Researcher: The target is a ribonuclease P protein component from Thermoflavifilum: MPVRYTFKKAERLKKRRLIEQLFAQGRSFSHPPLRVYYSIHPVTDQHHVAYPAQVAFAVPGKYFRKATQRNRIKRLLREAYRLQKHELYDYLRQQGMALHWMIIYQGKEMPTFEEIQQKMQAVMLRMRQIQEK

The starting antibody Fv, numbered sequentially along each chain, is: VH: QVQLQQPGAELVKPGASVRLSCKASGYTIENYPTYWVRQRPGQGLQSIGGIFALVGLKNFNERFKTKATLTVDKSSSIAYLQLNSLTSEDSAVYYCTREPLIGEKAFLDYWGQGTLVTVSA VL: DIQMTQTTSSLSASLGDRVTISCRASQDIRKFVNWYQQKPDGTVKLLIYYTSNLYSGVSSRFSGSGSGTDYSLTIKNLEQEDIATYFCQQHYTNLITFGGGTKLEIK

Folding the sequences together gives this model.
Amino acid sequence: MPVRYTFKKAERLKKRRLIEQLFAQGRSFSHPPLRVYYSIHPVTDQHHVAYPAQVAFAVPGKYFRKATQRNRIKRLLREAYRLQKHELYDYLRQQGMALHWMIIYQGKEMPTFEEIQQKMQAVMLRMRQIQEK
Amino acid sequence: QVQLQQPGAELVKPGASVRLSCKASGYTIENYPTYWVRQRPGQGLQSIGGIFALVGLKNFNERFKTKATLTVDKSSSIAYLQLNSLTSEDSAVYYCTREPLIGEKAFLDYWGQGTLVTVSA
Amino acid sequence: DIQMTQTTSSLSASLGDRVTISCRASQDIRKFVNWYQQKPDGTVKLLIYYTSNLYSGVSSRFSGSGSGTDYSLTIKNLEQEDIATYFCQQHYTNLITFGGGTKLEIK
Repeated sequence: MPVRYTFKKAERLKKRRLIEQLFAQGRSFSHPPLRVYYSIHPVTDQHHVAYPAQVAFAVPGKYFRKATQRNRIKRLLREAYRLQKHELYDYLRQQGMALHWMIIYQGKEMPTFEEIQQKMQAVMLRMRQIQEK
Repeated sequence: QVQLQQPGAELVKPGASVRLSCKASGYTIENYPTYWVRQRPGQGLQSIGGIFALVGLKNFNERFKTKATLTVDKSSSIAYLQLNSLTSEDSAVYYCTREPLIGEKAFLDYWGQGTLVTVSA
Repeated sequence: DIQMTQTTSSLSASLGDRVTISCRASQDIRKFVNWYQQKPDGTVKLLIYYTSNLYSGVSSRFSGSGSGTDYSLTIKNLEQEDIATYFCQQHYTNLITFGGGTKLEIK
């Protein structure tokens, strides 16, 4: 079964209103160095059948003052996400659910890709275990 | 080590605005949500709203959406609550407090001492 | 908004007593209830988080329980320092809300 490791604009959480709703109504958890805000809801839009999740990545400037450092961490997060998203997307489609989430890197040091990959795997597994009533 | 420092009192006139400060020490204020809570004389605690400056997000309890503005000055590590169009109903103690973002269990671990706002002609 | 109700606004008890303070949520809040103590001087401190977890440095005389919509704080072996107002607070959403408070007085 071919798996596509792309990351399209439709998979990006960009709408300010939706990001604000994550902070007001969403839930969160920490899996250090990652902090996750998320909202899972029933699919109400045909677009979400093809792209059941939209994600935003954030890297604070306190420990990474250079934009090149912050952009590198964001690229590592996107790469790990891109490589691991297919099981989450299959789960969401099977449940008839859509996901909006934000993944924040709160580490104080530059990560390796291997570290990010391991932490993303844990976060992806945890998202497949969340039950919404 | 972690402290939230607030001025003790503010005296303001009806119709004016006031900006209350909350200075964080021992941590970087923008990395954690800051919530503002008021207490009118003889009454309980009412949440005003929260700000998570790292990601540029705010929320407001409905009754304060037009009354209150929340900002953070990242360079000075100060959170601000601005209250507009003050009336005697706004006379209260105003607290700031922090969510430490530890695990999935959300709570408010550190509180400022509160600022007493008195609205008087 | 999720409303938190503490129907008992004031409570009087003797030193050494055990008291229980109740809190009800307007919906299931999945145990995301915290308890705070406000001393007469206005100082607010966290006691209990996520229904039953004792915050660091808080006396084991305090305990919490509950589920769904119904939650409680228990204080055993009351001491003079326990004179305070106690608030429940939901953090199921980040539109946080507090109960009205229960003022504890020692006879």

Where do they meet?

Modeller: The site spans a target helix carrying Phe23 and Ala24, strands carrying Ser28, Arg35 and Tyr37, and loops around Lys62 and Gln106. All structures and binding effects here are predictions, with no binder made or tested.

Researcher: The first round is heavy-chain Ile102→Val, where isoleucine grazes target Arg35. Does it make association less stable?

Modeller: No, predicted stability is about the same. Valine also grazes Arg35, so the missing methyl probably contributes little. We keep the starting design.

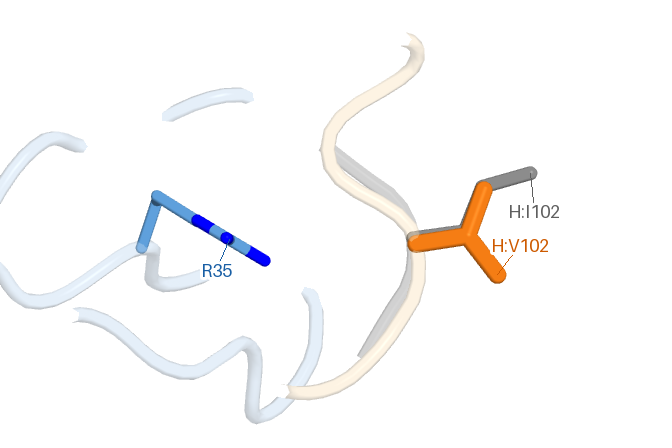
Heavy-chain Ile102→Val near Arg35, with the old side chain gray, the new one orange and target residues blue. In every panel, a dashed line is a polar contact in that particular model; some don't hold up in repeat predictions, and the text doesn't count them.

Researcher: Heavy-chain Lys58 skims target Phe23, and light-chain Thr93 rests against target Gln25. Summarise the consequence of heavy-chain Lys58→Thr/light-chain Thr93→Ile.

Modeller: Enhanced predicted binding, making this the working design. Both contacts persist, and heavy-chain Glu99 gains a salt bridge to target Arg35 as hydrogen bonds rearrange. Shedding positive charge may suit this basic target, but neither mutation is tested alone.

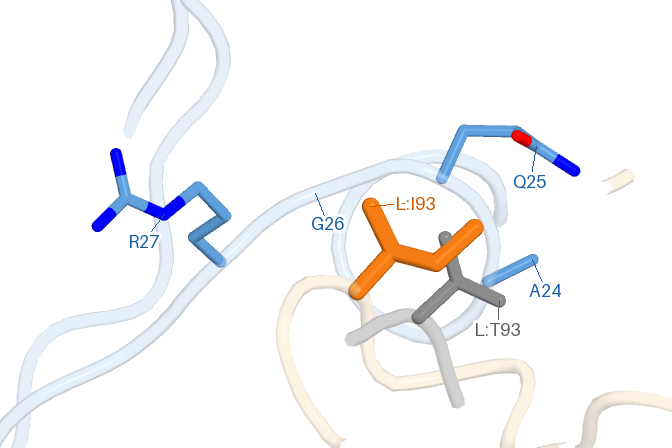
Light-chain Thr93→Ile beside target Gln25 and its neighbours.

Researcher: Heavy-chain Tyr32 has no lasting contact, and light-chain Phe32 now only brushes target Arg27. Tell me if heavy-chain Tyr32→Phe/light-chain Phe32→Tyr compromises binding.

Modeller: It doesn't; predicted binding strengthens, and both carry forward. The new phenylalanine has no steady contact and the tyrosine grazes target Arg126. Hydrogen bonds appear from heavy-chain Asn31 to target Tyr63 and light-chain Asn94 to target Ser28, so the benefit may be indirect.

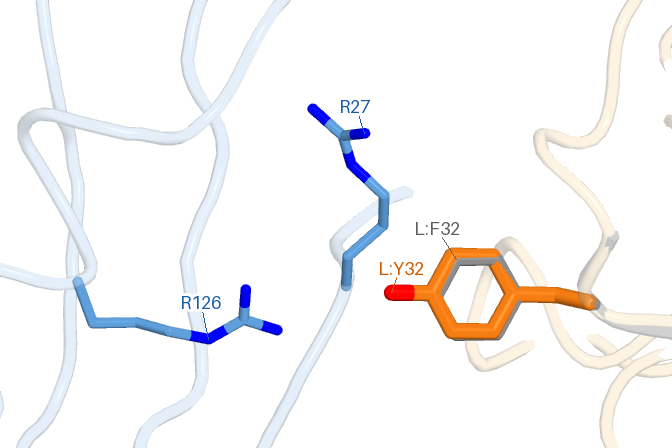
Light-chain Phe32→Tyr with target Arg27 and Arg126.

Researcher: Heavy-chain Pro100 makes no steady target contact. What would you expect Pro100→His to do to binding?

Modeller: Probably strengthen it, so it joins the working design. Histidine has no steady contact either. Those recent hydrogen bonds go, but heavy-chain Pro33 and Phe52 settle against target Arg35, and Leu101 against target Ser28. Removing proline's backbone constraint may let CDR-H3 seat better.

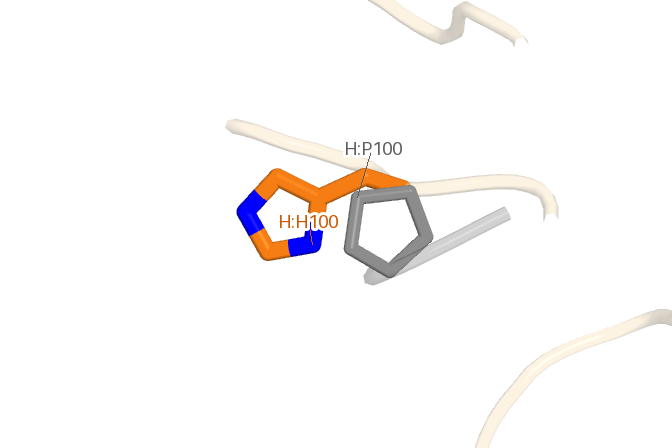
Heavy-chain Pro100→His, with no target residue close enough to draw.

Researcher: Heavy-chain Asn31 has a backbone hydrogen bond to target Gln106. Predict how Asn31→Phe shifts affinity.

Modeller: In neither direction; affinity is likely unchanged. The bond remains and the ring lies against target Lys62, Tyr63 and Gln106, apparently without net benefit. Asparagine stays.

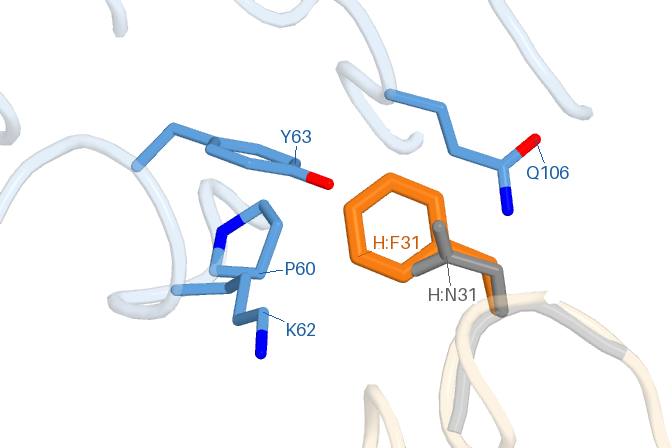
Heavy-chain Asn31→Phe among target Lys62, Tyr63 and Gln106.

Researcher: Heavy-chain Leu57 covers target Ile19, Glu20 and Phe23. Light-chain Asn94 touches target Phe23 and Tyr37 and hydrogen-bonds to the backbone of Leu22, Ala24 and Gly26. Does heavy-chain Leu57→Arg/light-chain Asn94→Arg destabilise association?

Modeller: Yes, it is predicted to be far less stable, and both are dropped. Arg57 sits near target Arg16, while Arg94 approaches target Arg35 and loses the bonds to Leu22 and Ala24. Charge repulsion plausibly contributes, though the blame cannot be divided.

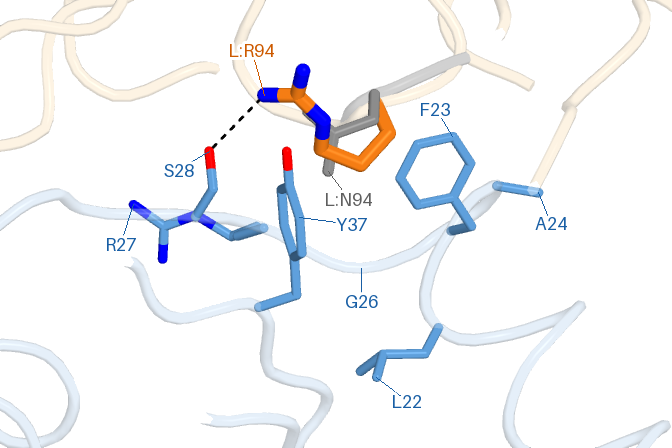
Light-chain Asn94→Arg with target Leu22, Phe23, Ala24, Gly26 and Tyr37.

Researcher: Heavy-chain Phe32 has no lasting contact, and light-chain Ile93 lies against target Gln25. Summarise the consequence of heavy-chain Phe32→Tyr/light-chain Ile93→Thr.

Modeller: Essentially unaltered predicted binding and contacts, so the working design stands. Both are reversions, which hints that their partner mutations mattered more in the earlier gains.

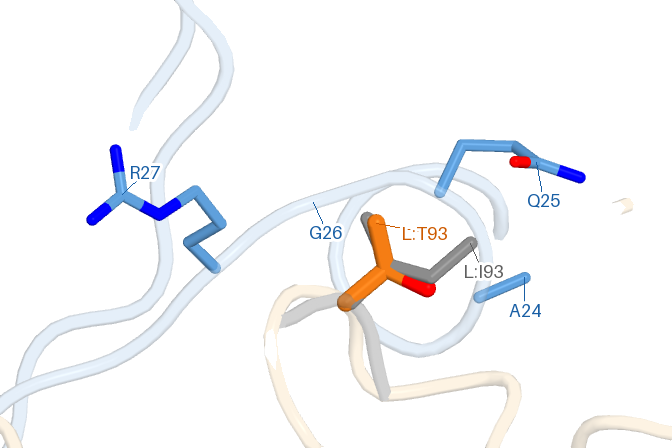
Light-chain Ile93→Thr beside target Gln25 and its neighbours.

Researcher: Back to light-chain Asn94, with its bonds to the target backbone. Tell me if Asn94→His compromises binding.

Modeller: No, modelled binding is intact, though we keep asparagine. Histidine loses the bond to target Leu22, retains those to Ala24 and Gly26, and adds one to Ser28. A larger polar residue seems to fit, here probably uncharged.

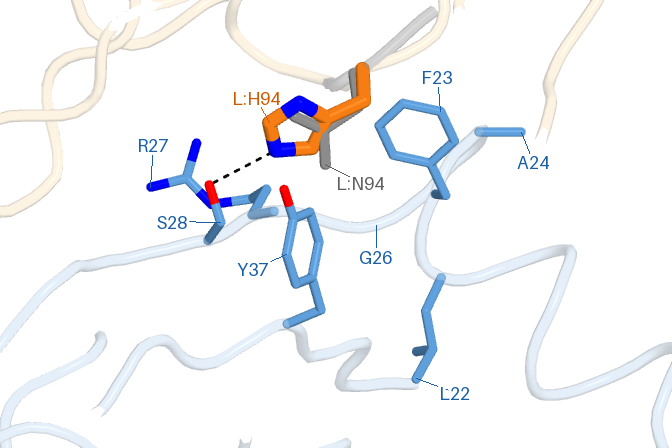
Light-chain Asn94→His with target Leu22, Ala24, Gly26 and Ser28.

Researcher: Heavy-chain Leu54 touches target Pro60 and Gln106, and heavy-chain Gly103 pairs backbones with target Ser30. What would you expect from Leu54→Ile/Gly103→Lys?

Modeller: Probably no change in binding, and neither is kept. Isoleucine holds only Pro60. Lysine preserves the Ser30 bond, which requires no side chain.

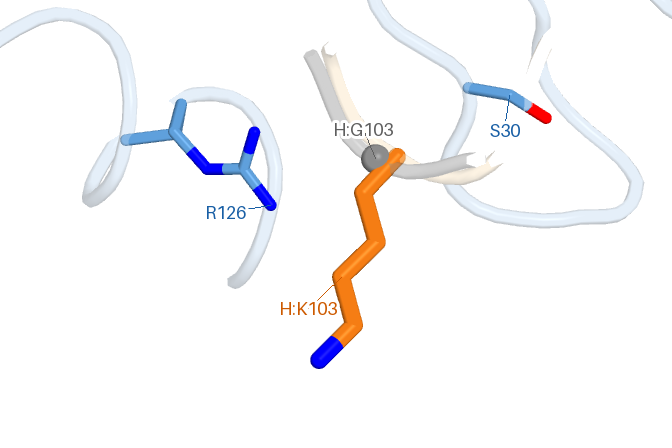
Heavy-chain Gly103→Lys with target Ser30 and Arg126.

Researcher: Heavy-chain Gly56 hydrogen-bonds through its backbone to target Arg16, while light-chain Tyr32 now touches and hydrogen-bonds to target Arg27. Which way does heavy-chain Gly56→Asp/light-chain Tyr32→Arg shift affinity?

Modeller: Neither way, in the prediction, so neither carries forward. Aspartate adds a salt bridge to Arg16, while the arginine leaves Arg27 and grazes target Lys133. A gain and a loss may cancel.

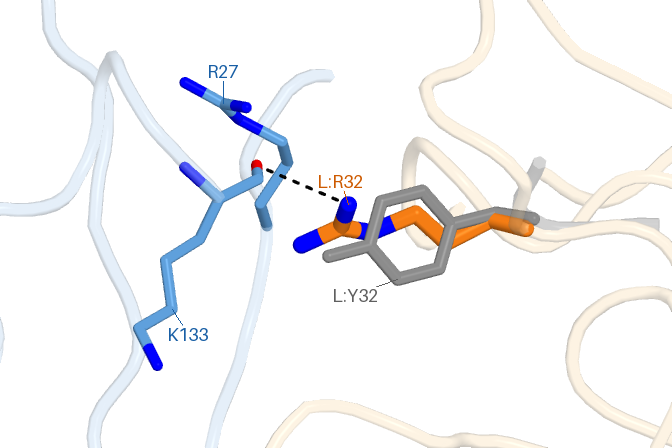
Light-chain Tyr32→Arg with target Arg27 and Lys133.

Researcher: Heavy-chain Leu101 lies across target Ser28, Phe29, Ser30 and Arg35, and light-chain Arg30 is near the like-charged target Arg27. Does heavy-chain Leu101→Ile/light-chain Arg30→Lys make association less stable?

Modeller: No, predicted stability is similar, and the working design stays. Isoleucine keeps all those contacts except Ser30, and lysine has no steady contact. Less repulsion might offset reduced packing.

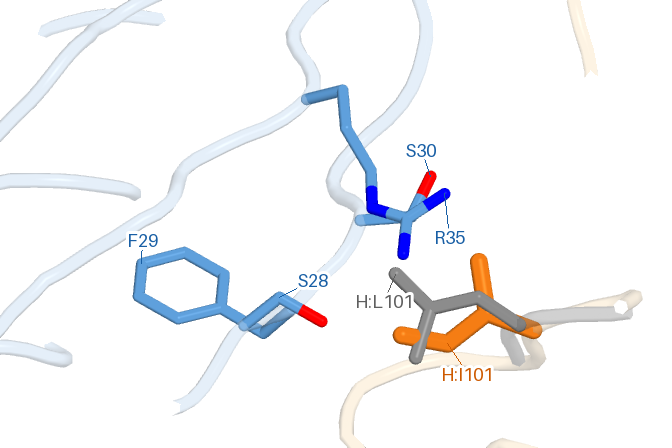
Heavy-chain Leu101→Ile against target Ser28, Phe29, Ser30 and Arg35.

Researcher: Heavy-chain Phe52 nestles against target Phe23, Arg35 and Tyr37. Summarise the consequence of Phe52→Ser.

Modeller: About the same predicted binding, so phenylalanine stays. Serine still touches Phe23 and hydrogen-bonds to Tyr37, perhaps compensating for the missing ring.

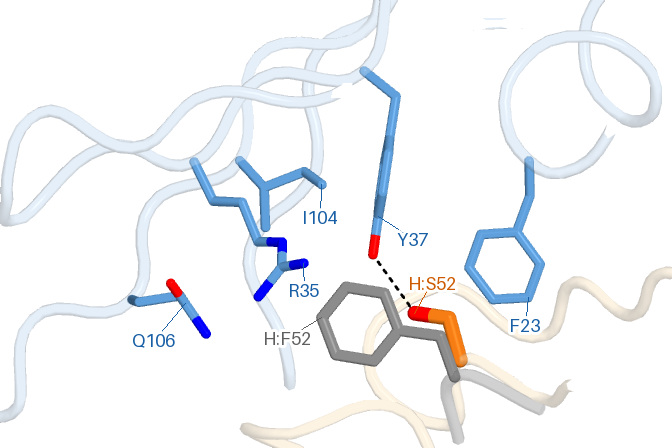
Heavy-chain Phe52→Ser with target Phe23, Arg35 and Tyr37.

Researcher: Heavy-chain Thr58 skims target Phe23, and heavy-chain Leu101 spans target Ser28 to Ser30 and Arg35. Tell me if Thr58→Ser/Leu101→Tyr compromises binding.

Modeller: Yes, predicted binding is compromised, and both are discarded. Serine still skims Phe23. Tyrosine hydrogen-bonds to target Gln106 but leaves Ser28 and Phe29, while heavy-chain Pro33 and Phe52 lose Arg35. The ring may fit poorly, though its effect isn't isolated.

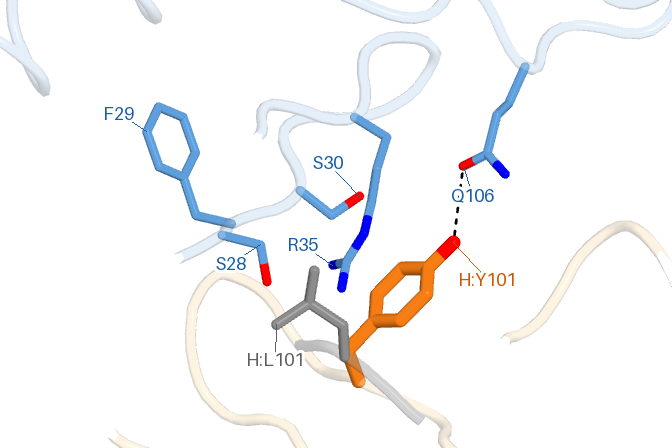
Heavy-chain Leu101→Tyr with target Ser28, Phe29, Arg35 and Gln106.

Researcher: Heavy-chain Pro33 sits against target Phe23 and Arg35, the latter shared with heavy-chain Leu101. What would you expect Pro33→Met/Leu101→His to do to binding?

Modeller: Probably weaken it, so neither is kept. Histidine retains leucine's contacts and hydrogen-bonds to target Ser28 and Arg35, but methionine only grazes Phe23, Arg35 and Tyr37. Heavy-chain Gly56 also loses its bond to target Arg16. Looser packing may outweigh the new bonds, and either mutation could be responsible.

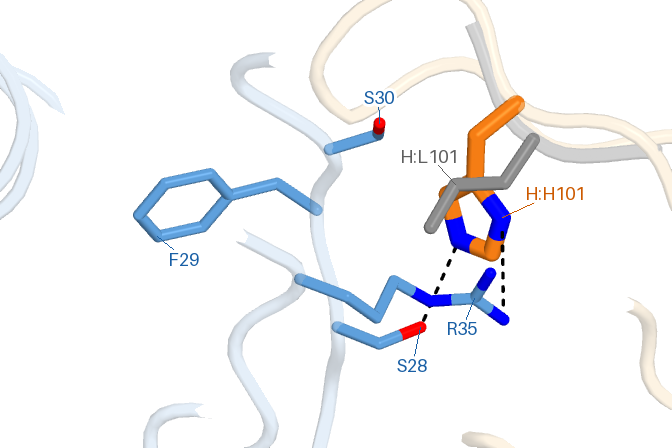
Heavy-chain Leu101→His against target Ser28, Phe29, Ser30 and Arg35.

Researcher: Heavy-chain Leu54 contacts target Pro60 and Gln106. Predict how Leu54→Pro shifts affinity.

Modeller: Affinity is likely unchanged, and leucine stays. Like isoleucine, proline keeps Pro60 and gives up Gln106, suggesting that the latter contact is dispensable.

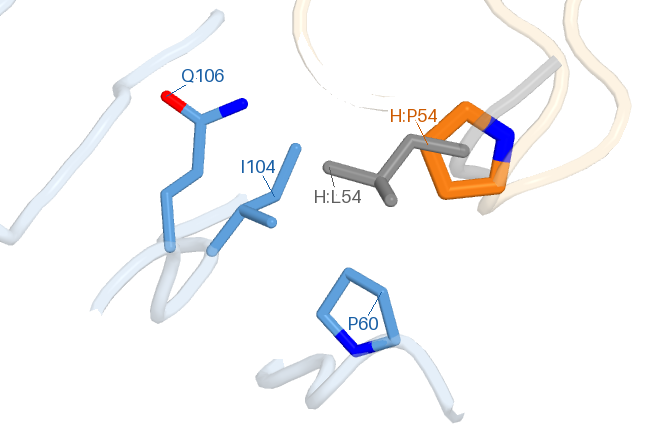
Heavy-chain Leu54→Pro with target Pro60, Ile104 and Gln106.

Researcher: Heavy-chain Gly103 has that backbone bond to target Ser30. Does Gly103→Tyr destabilise association?

Modeller: No, computed stability is about the same, and glycine stays. As with lysine, the bond survives, so side-chain identity seems secondary here.

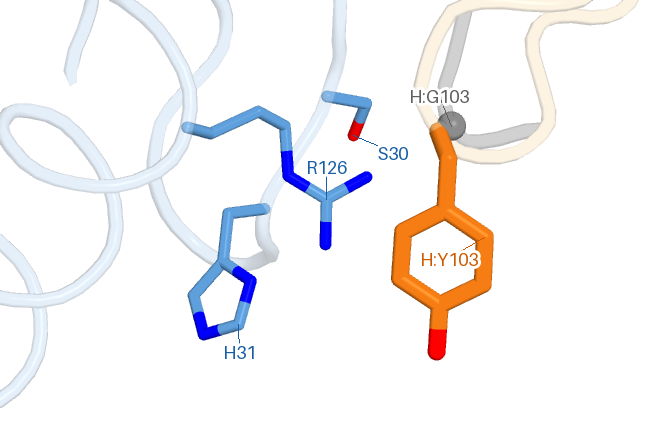
Heavy-chain Gly103→Tyr with target Ser30, His31 and Arg126.

Researcher: Which design comes out best overall?

Modeller: The one from round four, carrying heavy-chain Tyr32→Phe/Lys58→Thr/Pro100→His and light-chain Phe32→Tyr/Thr93→Ile. It is predicted to bind far better than the start, with a confidently modelled interface: VH: QVQLQQPGAELVKPGASVRLSCKASGYTIENFPTYWVRQRPGQGLQSIGGIFALVGLTNFNERFKTKATLTVDKSSSIAYLQLNSLTSEDSAVYYCTREHLIGEKAFLDYWGQGTLVTVSA VL: DIQMTQTTSSLSASLGDRVTISCRASQDIRKYVNWYQQKPDGTVKLLIYYTSNLYSGVSSRFSGSGSGTDYSLTIKNLEQEDIATYFCQQHYINLITFGGGTKLEIK

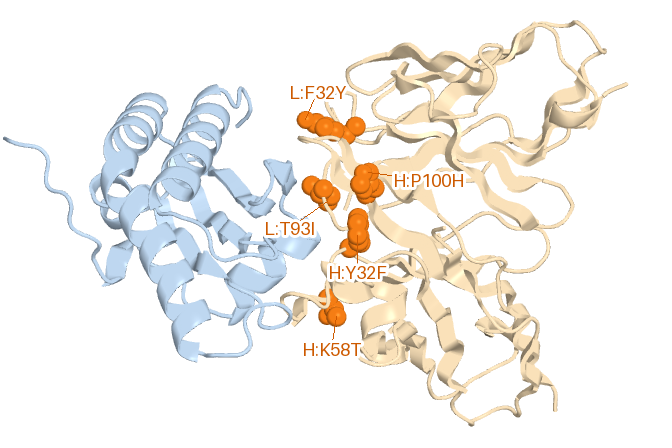
The final complex, with the target pale blue, the binder pale orange and side chains that differ from the start as orange spheres.

Researcher: What does this target want from a binder?

Modeller: The predictions favour nonpolar cover over target Phe23, from heavy-chain Pro33 and Leu57, and an aliphatic side chain at heavy-chain 101 across target Ser28, Phe29 and Arg35. Acidic heavy-chain Glu99 and Glu30 complement target Arg35 and Lys62. Light-chain 94 suits asparagine or histidine, which preserve backbone bonds to target Ala24 and Gly26. Heavy-chain 103 bonds to target Ser30 through its backbone and accepts varied side chains, while 52 and 54 also tolerate change. Away from direct contact, histidine is favoured over proline at heavy-chain 100.

The predictions argue against arginines facing target Arg16 and Arg35, and against rings at heavy-chain 101, although both warnings come from paired mutations. Extra contacts alone do not assure better predicted binding.